Biochemist: How does this 91-residue minibinder sit on its target, an ArsR family transcriptional regulator from Halobacteriales?

Target: MVELDDVHEQILDLLHDGRATQAMMSDELNYSSQHIYTNMKVLLAADYVEKVHETSALYELKHDPRTSDSND

Starting design: SAEADAIFKAFRRKVEGGASPEEVEEVRRKLVDFLKSVAENYPEELKEAIAVVEYANVGDAVDEAYFILYDEVSEEAAQGFLSIIKDFIAQ

Structure prediction before any mutation:
Amino acid sequence: MVELDDVHEQILDLLHDGRATQAMMSDELNYSSQHIYTNMKVLLAADYVEKVHETSALYELKHDPRTSDSND
Amino acid sequence: SAEADAIFKAFRRKVEGGASPEEVEEVRRKLVDFLKSVAENYPEELKEAIAVVEYANVGDAVDEAYFILYDEVSEEAAQGFLSIIKDFIAQ
Repeated sequence: MVELDDVHEQILDLLHDGRATQAMMSDELNYSSQHIYTNMKVLLAADYVEKVHETSALYELKHDPRTSDSND
Repeated sequence: SAEADAIFKAFRRKVEGGASPEEVEEVRRKLVDFLKSVAENYPEELKEAIAVVEYANVGDAVDEAYFILYDEVSEEAAQGFLSIIKDFIAQ
């Protein structure tokens, strides 16, 4: 499991409410666009989030490691 | 940076309310052409950035494309992209 910082948890919480662009994340969470971009790369590499489709600027939640942790 | 953030916000605002559809499509073409010229040497790295700027809401696409250019190509390439954005805001 990737260790999550506050910004990652805030992005995941926001995406639980719906799809968002990185611009919307920056505005809603009050982080710079660079900070959002950098930390979205972490979530994308971990497969926790994904683009809605390949030509879209919208992202959606794929897997929340905080609430979907399987103990199977 | 704070300066780039202000530029991205101003661009999105102008695309969403200030510019005519013709002006928006003209700046989209300039941005896509710039990305395609850089992509001659970075095709896999810029494929997604080109797709988003070409087909999505361009006001929502440019900040991500800028950072892809900065990270995958160079600060110089990212600044060239940003200059097109600044010119559009100023017109």

Structural biologist: Binder helix 4 lies against the target helix bearing Ser33, Tyr37 and Lys41. Helix 1 reaches target Asp27 and Ser33, while helix 3 meets target Lys51 and the Thr55 loop. All structures and binding effects here are computed, with no binder made or tested.

Biochemist: What do the binder substitutions A56V and D71Q do?

Structural biologist: Predicted binding is greatly reduced. Binder Ala56, in a loop, only grazes the target, while Asp71 pairs with target Lys41. Losing that charge may matter, but the mutant cannot be placed reliably.

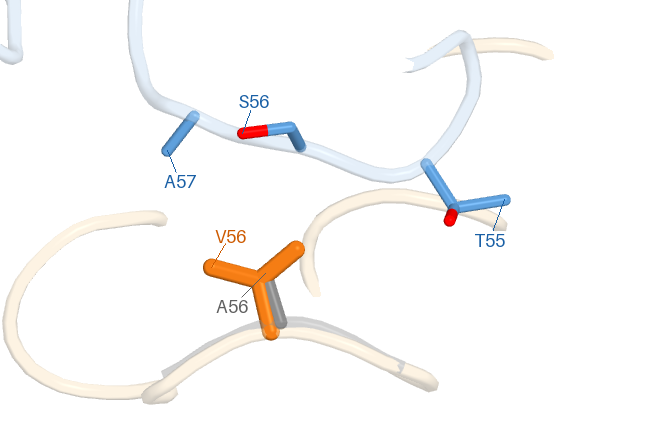
A56V beside target Thr55 and Ala57, with the old side chain gray, the new orange and target residues blue. Only one of the repeated predictions is pictured each time, with dashes for its possible hydrogen bonds; the description keeps to bonds found in a majority of the models.

Biochemist: And D5Y with I68V?

Structural biologist: A much weaker binder is expected. Binder Asp5 hydrogen-bonds to the backbone and side chain of target Ser33; tyrosine merely rests there and bonds to target Ser26, perhaps a poor exchange. Binder Val68 still touches target Tyr37.

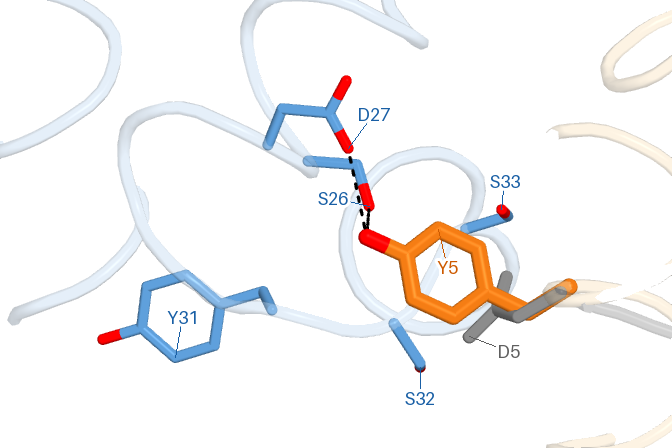
D5Y near target Ser26, Ser32 and Ser33.

Biochemist: What about F8V with E64K?

Structural biologist: Predicted binding falls sharply, with no dependable pose. Binder Phe8 is peripheral, but Glu64 forms a salt bridge with target Lys51 and a hydrogen bond with Tyr59. Lysine there may repel Lys51.

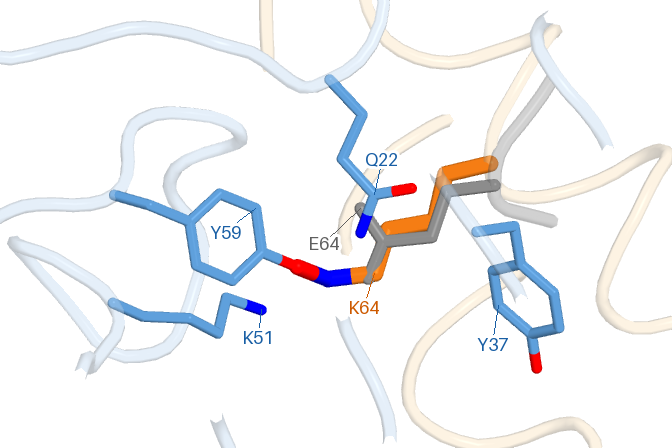
E64K near target Tyr37, Lys51 and Tyr59.

Biochemist: How does R12L with E64R fare?

Structural biologist: It is expected to bind far more weakly, and its placement is uncertain. Leucine cannot reproduce binder Arg12's salt bridge to target Asp27, and arginine reverses the charge facing target Lys51. Either could hurt.

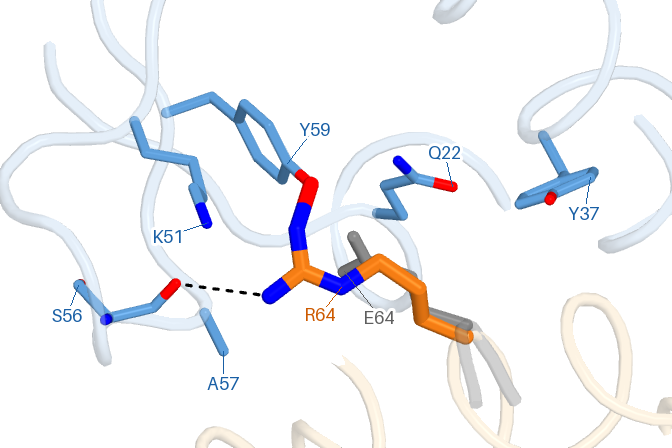
E64R near target Gln22, Lys51 and Tyr59.

Biochemist: And F8A with F67L?

Structural biologist: Predicted binding is greatly reduced, which the contacts don't explain. Binder Leu67 meets target Ser33, Gln34 and Tyr37 as phenylalanine does, and position 8 loses only a glancing touch.

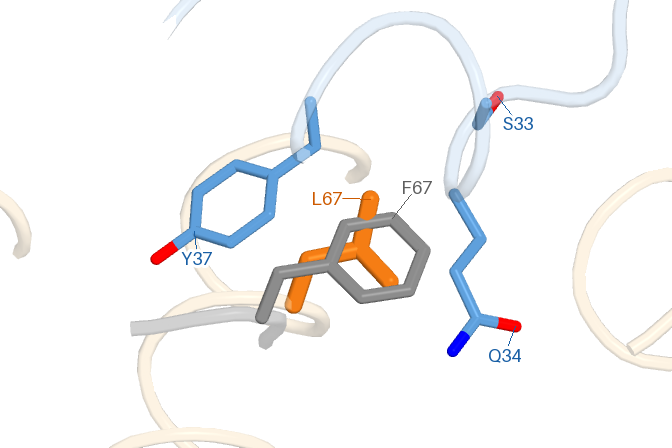
F67L beside target Ser33, Gln34 and Tyr37.

Biochemist: What happens with A56L and F67M?

Structural biologist: The mutant is expected to be a far weaker binder. Its loop gains bulk, and a flexible chain replaces the ring against target Tyr37. Without a trustworthy pose, the cause stays unclear.

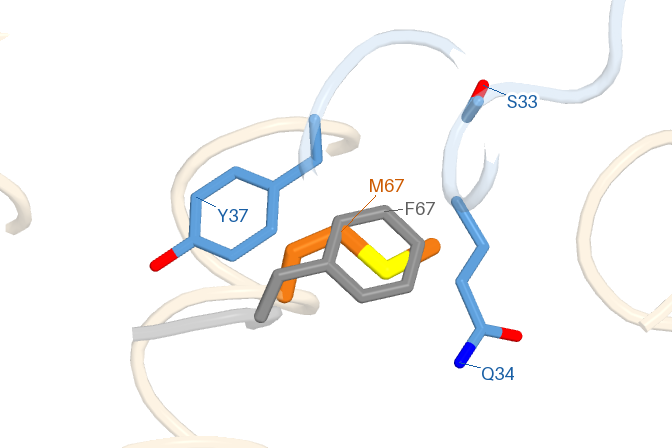
F67M beside target Ser33, Gln34 and Tyr37.

Biochemist: How about D5Q with D71F?

Structural biologist: Predicted binding is reduced. Binder Gln5 bonds to target Ser26 and the Ser33 backbone but loses the Ser33 hydroxyl. Binder Phe71 trades the salt bridge for packing against target Gln34, Tyr37 and Thr38. The new contacts apparently don't compensate.

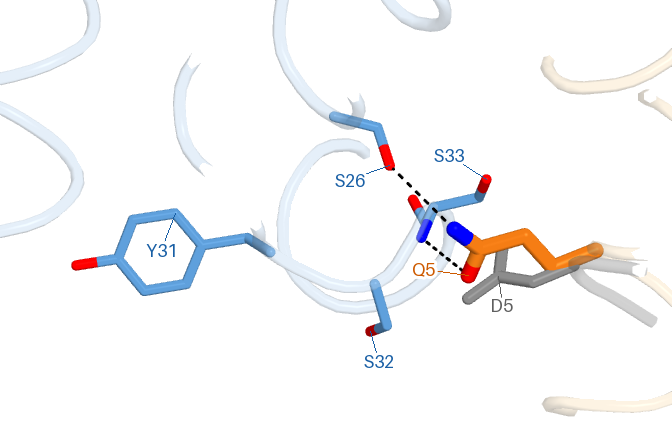
D5Q near target Ser26, Ser32 and Ser33.

Biochemist: And A56M with I68L?

Structural biologist: A weaker binder is expected. Binder Met56 reaches target Ser56, but Leu68 hardly meets target Tyr37, and binder Glu64 loses its salt bridge. Such losses may outweigh the contacts gained.

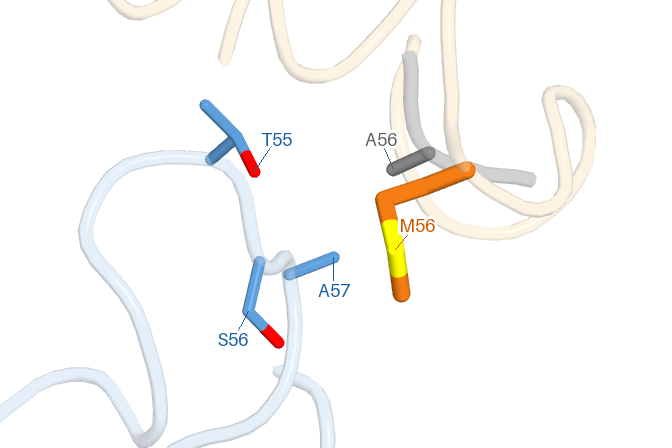
A56M beside target Thr55, Ser56 and Ala57.

Biochemist: What do R12W and I68Y do?

Structural biologist: They reduce predicted binding. Binder Trp12 loses hold of target Asp27, Tyr68 only skims target Tyr37, and the salt bridges to target Lys51 disappear. The rings seem to add bulk without useful packing.

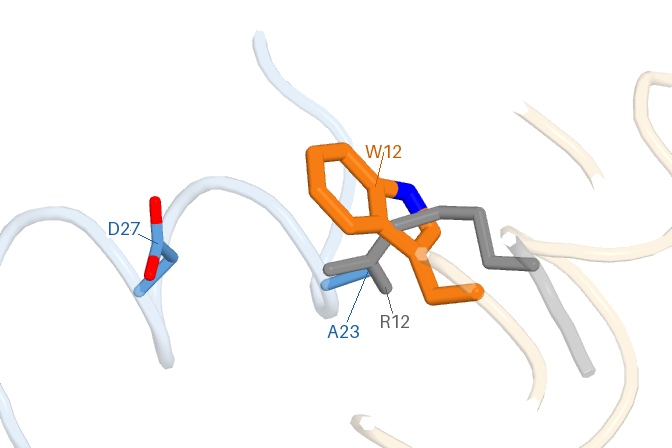
R12W near target Ala23 and Asp27.

Biochemist: And K9V with R12P?

Structural biologist: Predicted binding drops steeply. Helix 1 loses positive charges near target Asp27, and neither new residue keeps a stable target contact. Proline may also distort the helix.

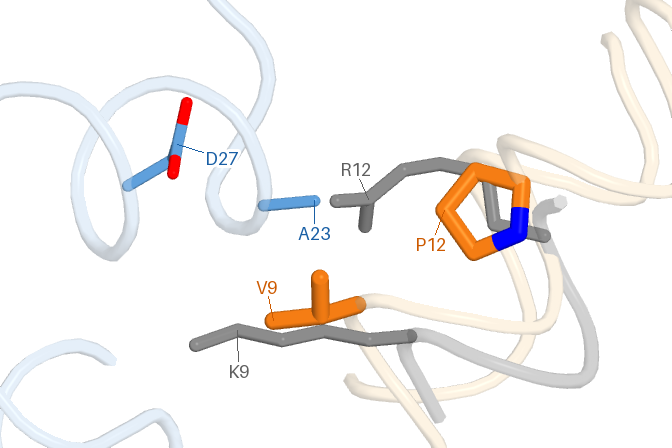
R12P and K9V near target Ala23 and Asp27.

Biochemist: What about A51Q with E64A?

Structural biologist: This mutant is expected to bind more weakly. Binder Gln51 loses alanine's close fit against target Thr55, and Ala64 has no carboxylate for target Lys51 or Tyr59. Both could contribute.

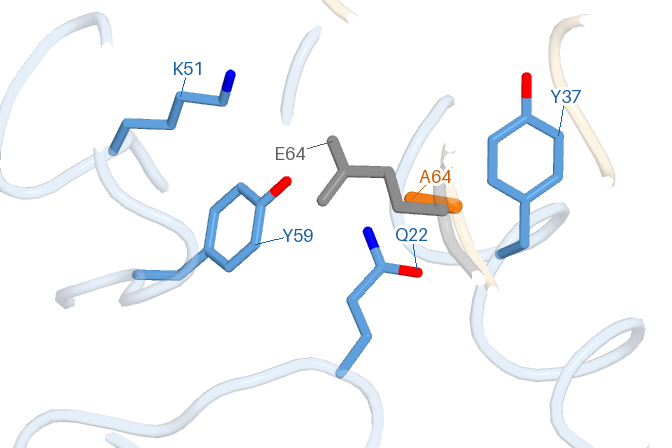
E64A near target Tyr37, Lys51 and Tyr59.

Biochemist: How does F67N with E72L fare?

Structural biologist: Predicted binding is improved, so both substitutions carry forward in the best design so far. Binder Asn67 keeps phenylalanine's contact with target Tyr37 and adds a hydrogen bond to Ser33, while binder Asp71 now bonds to and rests against Tyr37. Position 72 gives up a faint contact with target Lys41. A small amide may suit this hydroxyl-rich patch, though neither substitution is isolated.

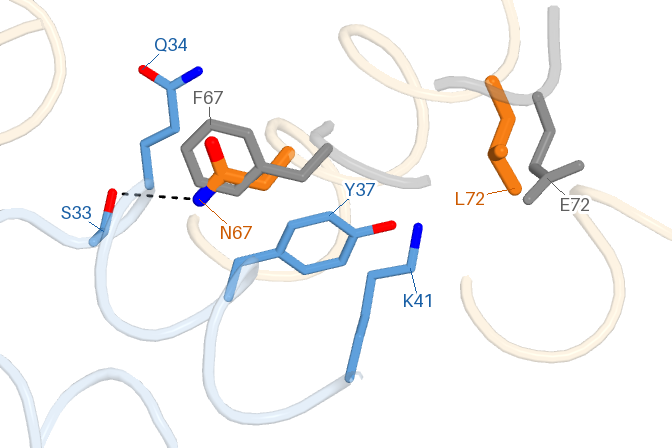
F67N and E72L with target Ser33, Tyr37 and Lys41.

Biochemist: On that background, what do A51E and D71E do?

Structural biologist: They reduce predicted binding. Binder Glu71 keeps aspartate's bonds to target Tyr37 and Lys41, but Glu51 only brushes target Thr55, and binder Glu64's salt bridge is lost. Those losses may be responsible.

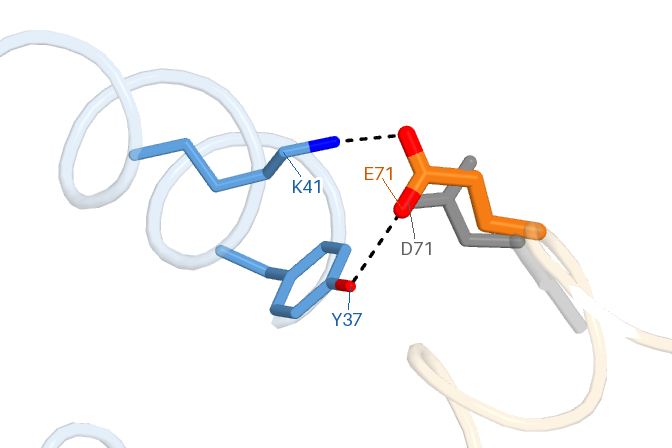
D71E beside target Tyr37 and Lys41.

Biochemist: And D63K with Y70F?

Structural biologist: A much weaker binder is expected, with no reliable placement. Binder Asp63 lies against target Ala23, where a long, positive lysine may fit badly. Binder Tyr70 scarcely reaches target Gln34, though losing its hydroxyl could also matter.

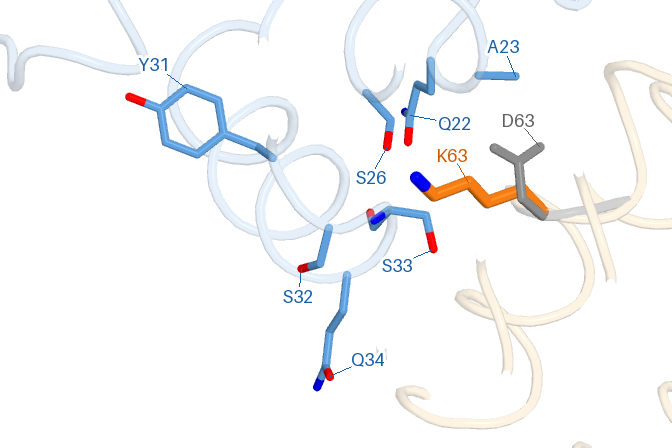
D63K laid onto the earlier design's pose, near target Gln22, Ala23 and Ser33.

Biochemist: What about D63V with N67T?

Structural biologist: Predicted binding is essentially unchanged, and neither is kept. Binder Val63 still meets target Ala23. Binder Thr67 loses the hydrogen bond but nestles against target Ser33, Gln34 and Tyr37, so packing may compensate.

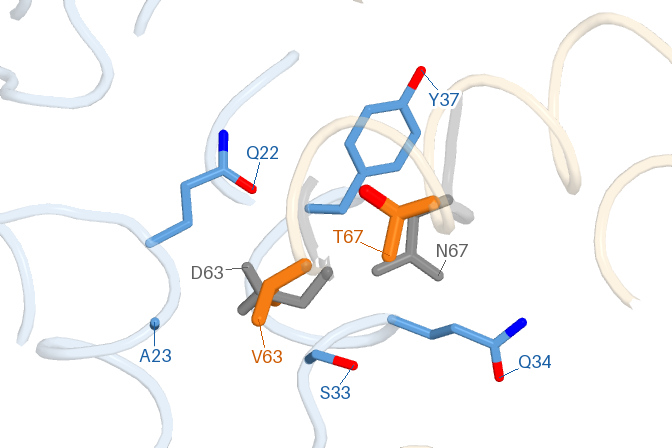
N67T and D63V with target Ala23, Ser33 and Tyr37.

Biochemist: And I68V with Y70L?

Structural biologist: This is expected to be a stronger binder than the best design so far, and both are kept. The contacts don't explain why: binder Val68 still meets target Tyr37, Leu70 still grazes target Gln34, and binder Glu64 loses its salt bridge. Valine's success here suggests D5Y is the problem in the earlier pairing, although the backgrounds differ.

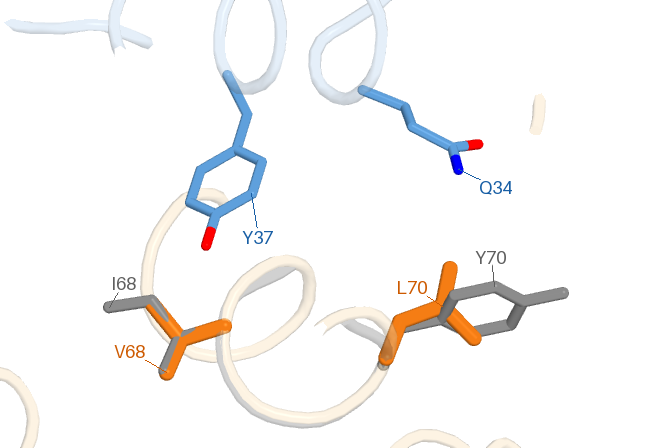
I68V and Y70L beside target Gln34 and Tyr37.

Biochemist: Which design is best overall?

Structural biologist: The one carrying F67N, I68V, Y70L and E72L. Its predicted binding is greatly improved over the start, and its interface is modelled with confidence.

Final design: SAEADAIFKAFRRKVEGGASPEEVEEVRRKLVDFLKSVAENYPEELKEAIAVVEYANVGDAVDEAYNVLLDLVSEEAAQGFLSIIKDFIAQ

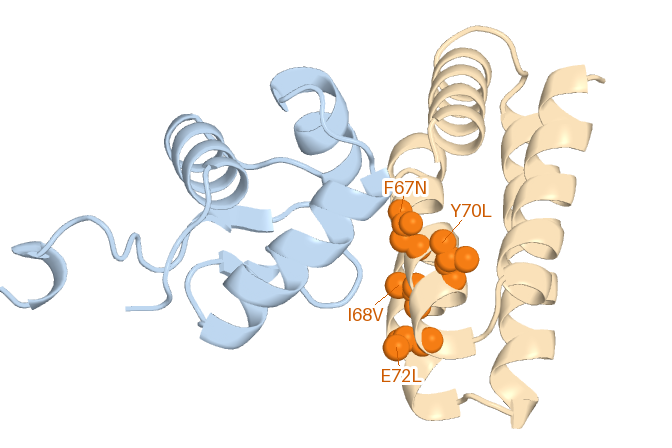
The final complex, with the target pale blue, the binder pale orange and side chains differing from the start as orange spheres.

Biochemist: What does this target want from a binder?

Structural biologist: The predictions favor matched charges and compact side chains. On helix 1, that means Asp5 bonding to target Ser33, with positive Lys9 and Arg12 facing target Asp27. On helix 3, acidic Glu48 pairs with target Lys51, while binder Ala51, Val52 and Tyr55 cover the target's Thr55 loop.

On helix 4, they favor Asp63 or valine against target Ala23, and Glu64 bonding to target Tyr59, although its salt bridge seems dispensable. Around target Tyr37, they favor a small polar residue at binder position 67, a beta-branched one at 68, and an acid at 71 that also reaches target Lys41.

They disfavor positive charge at binder positions 63 and 64, replacing Asp5 or Arg12, shrinking Phe8, and enlarging Ala51 or Ala56. Because the substitutions come in pairs, each preference remains an inference.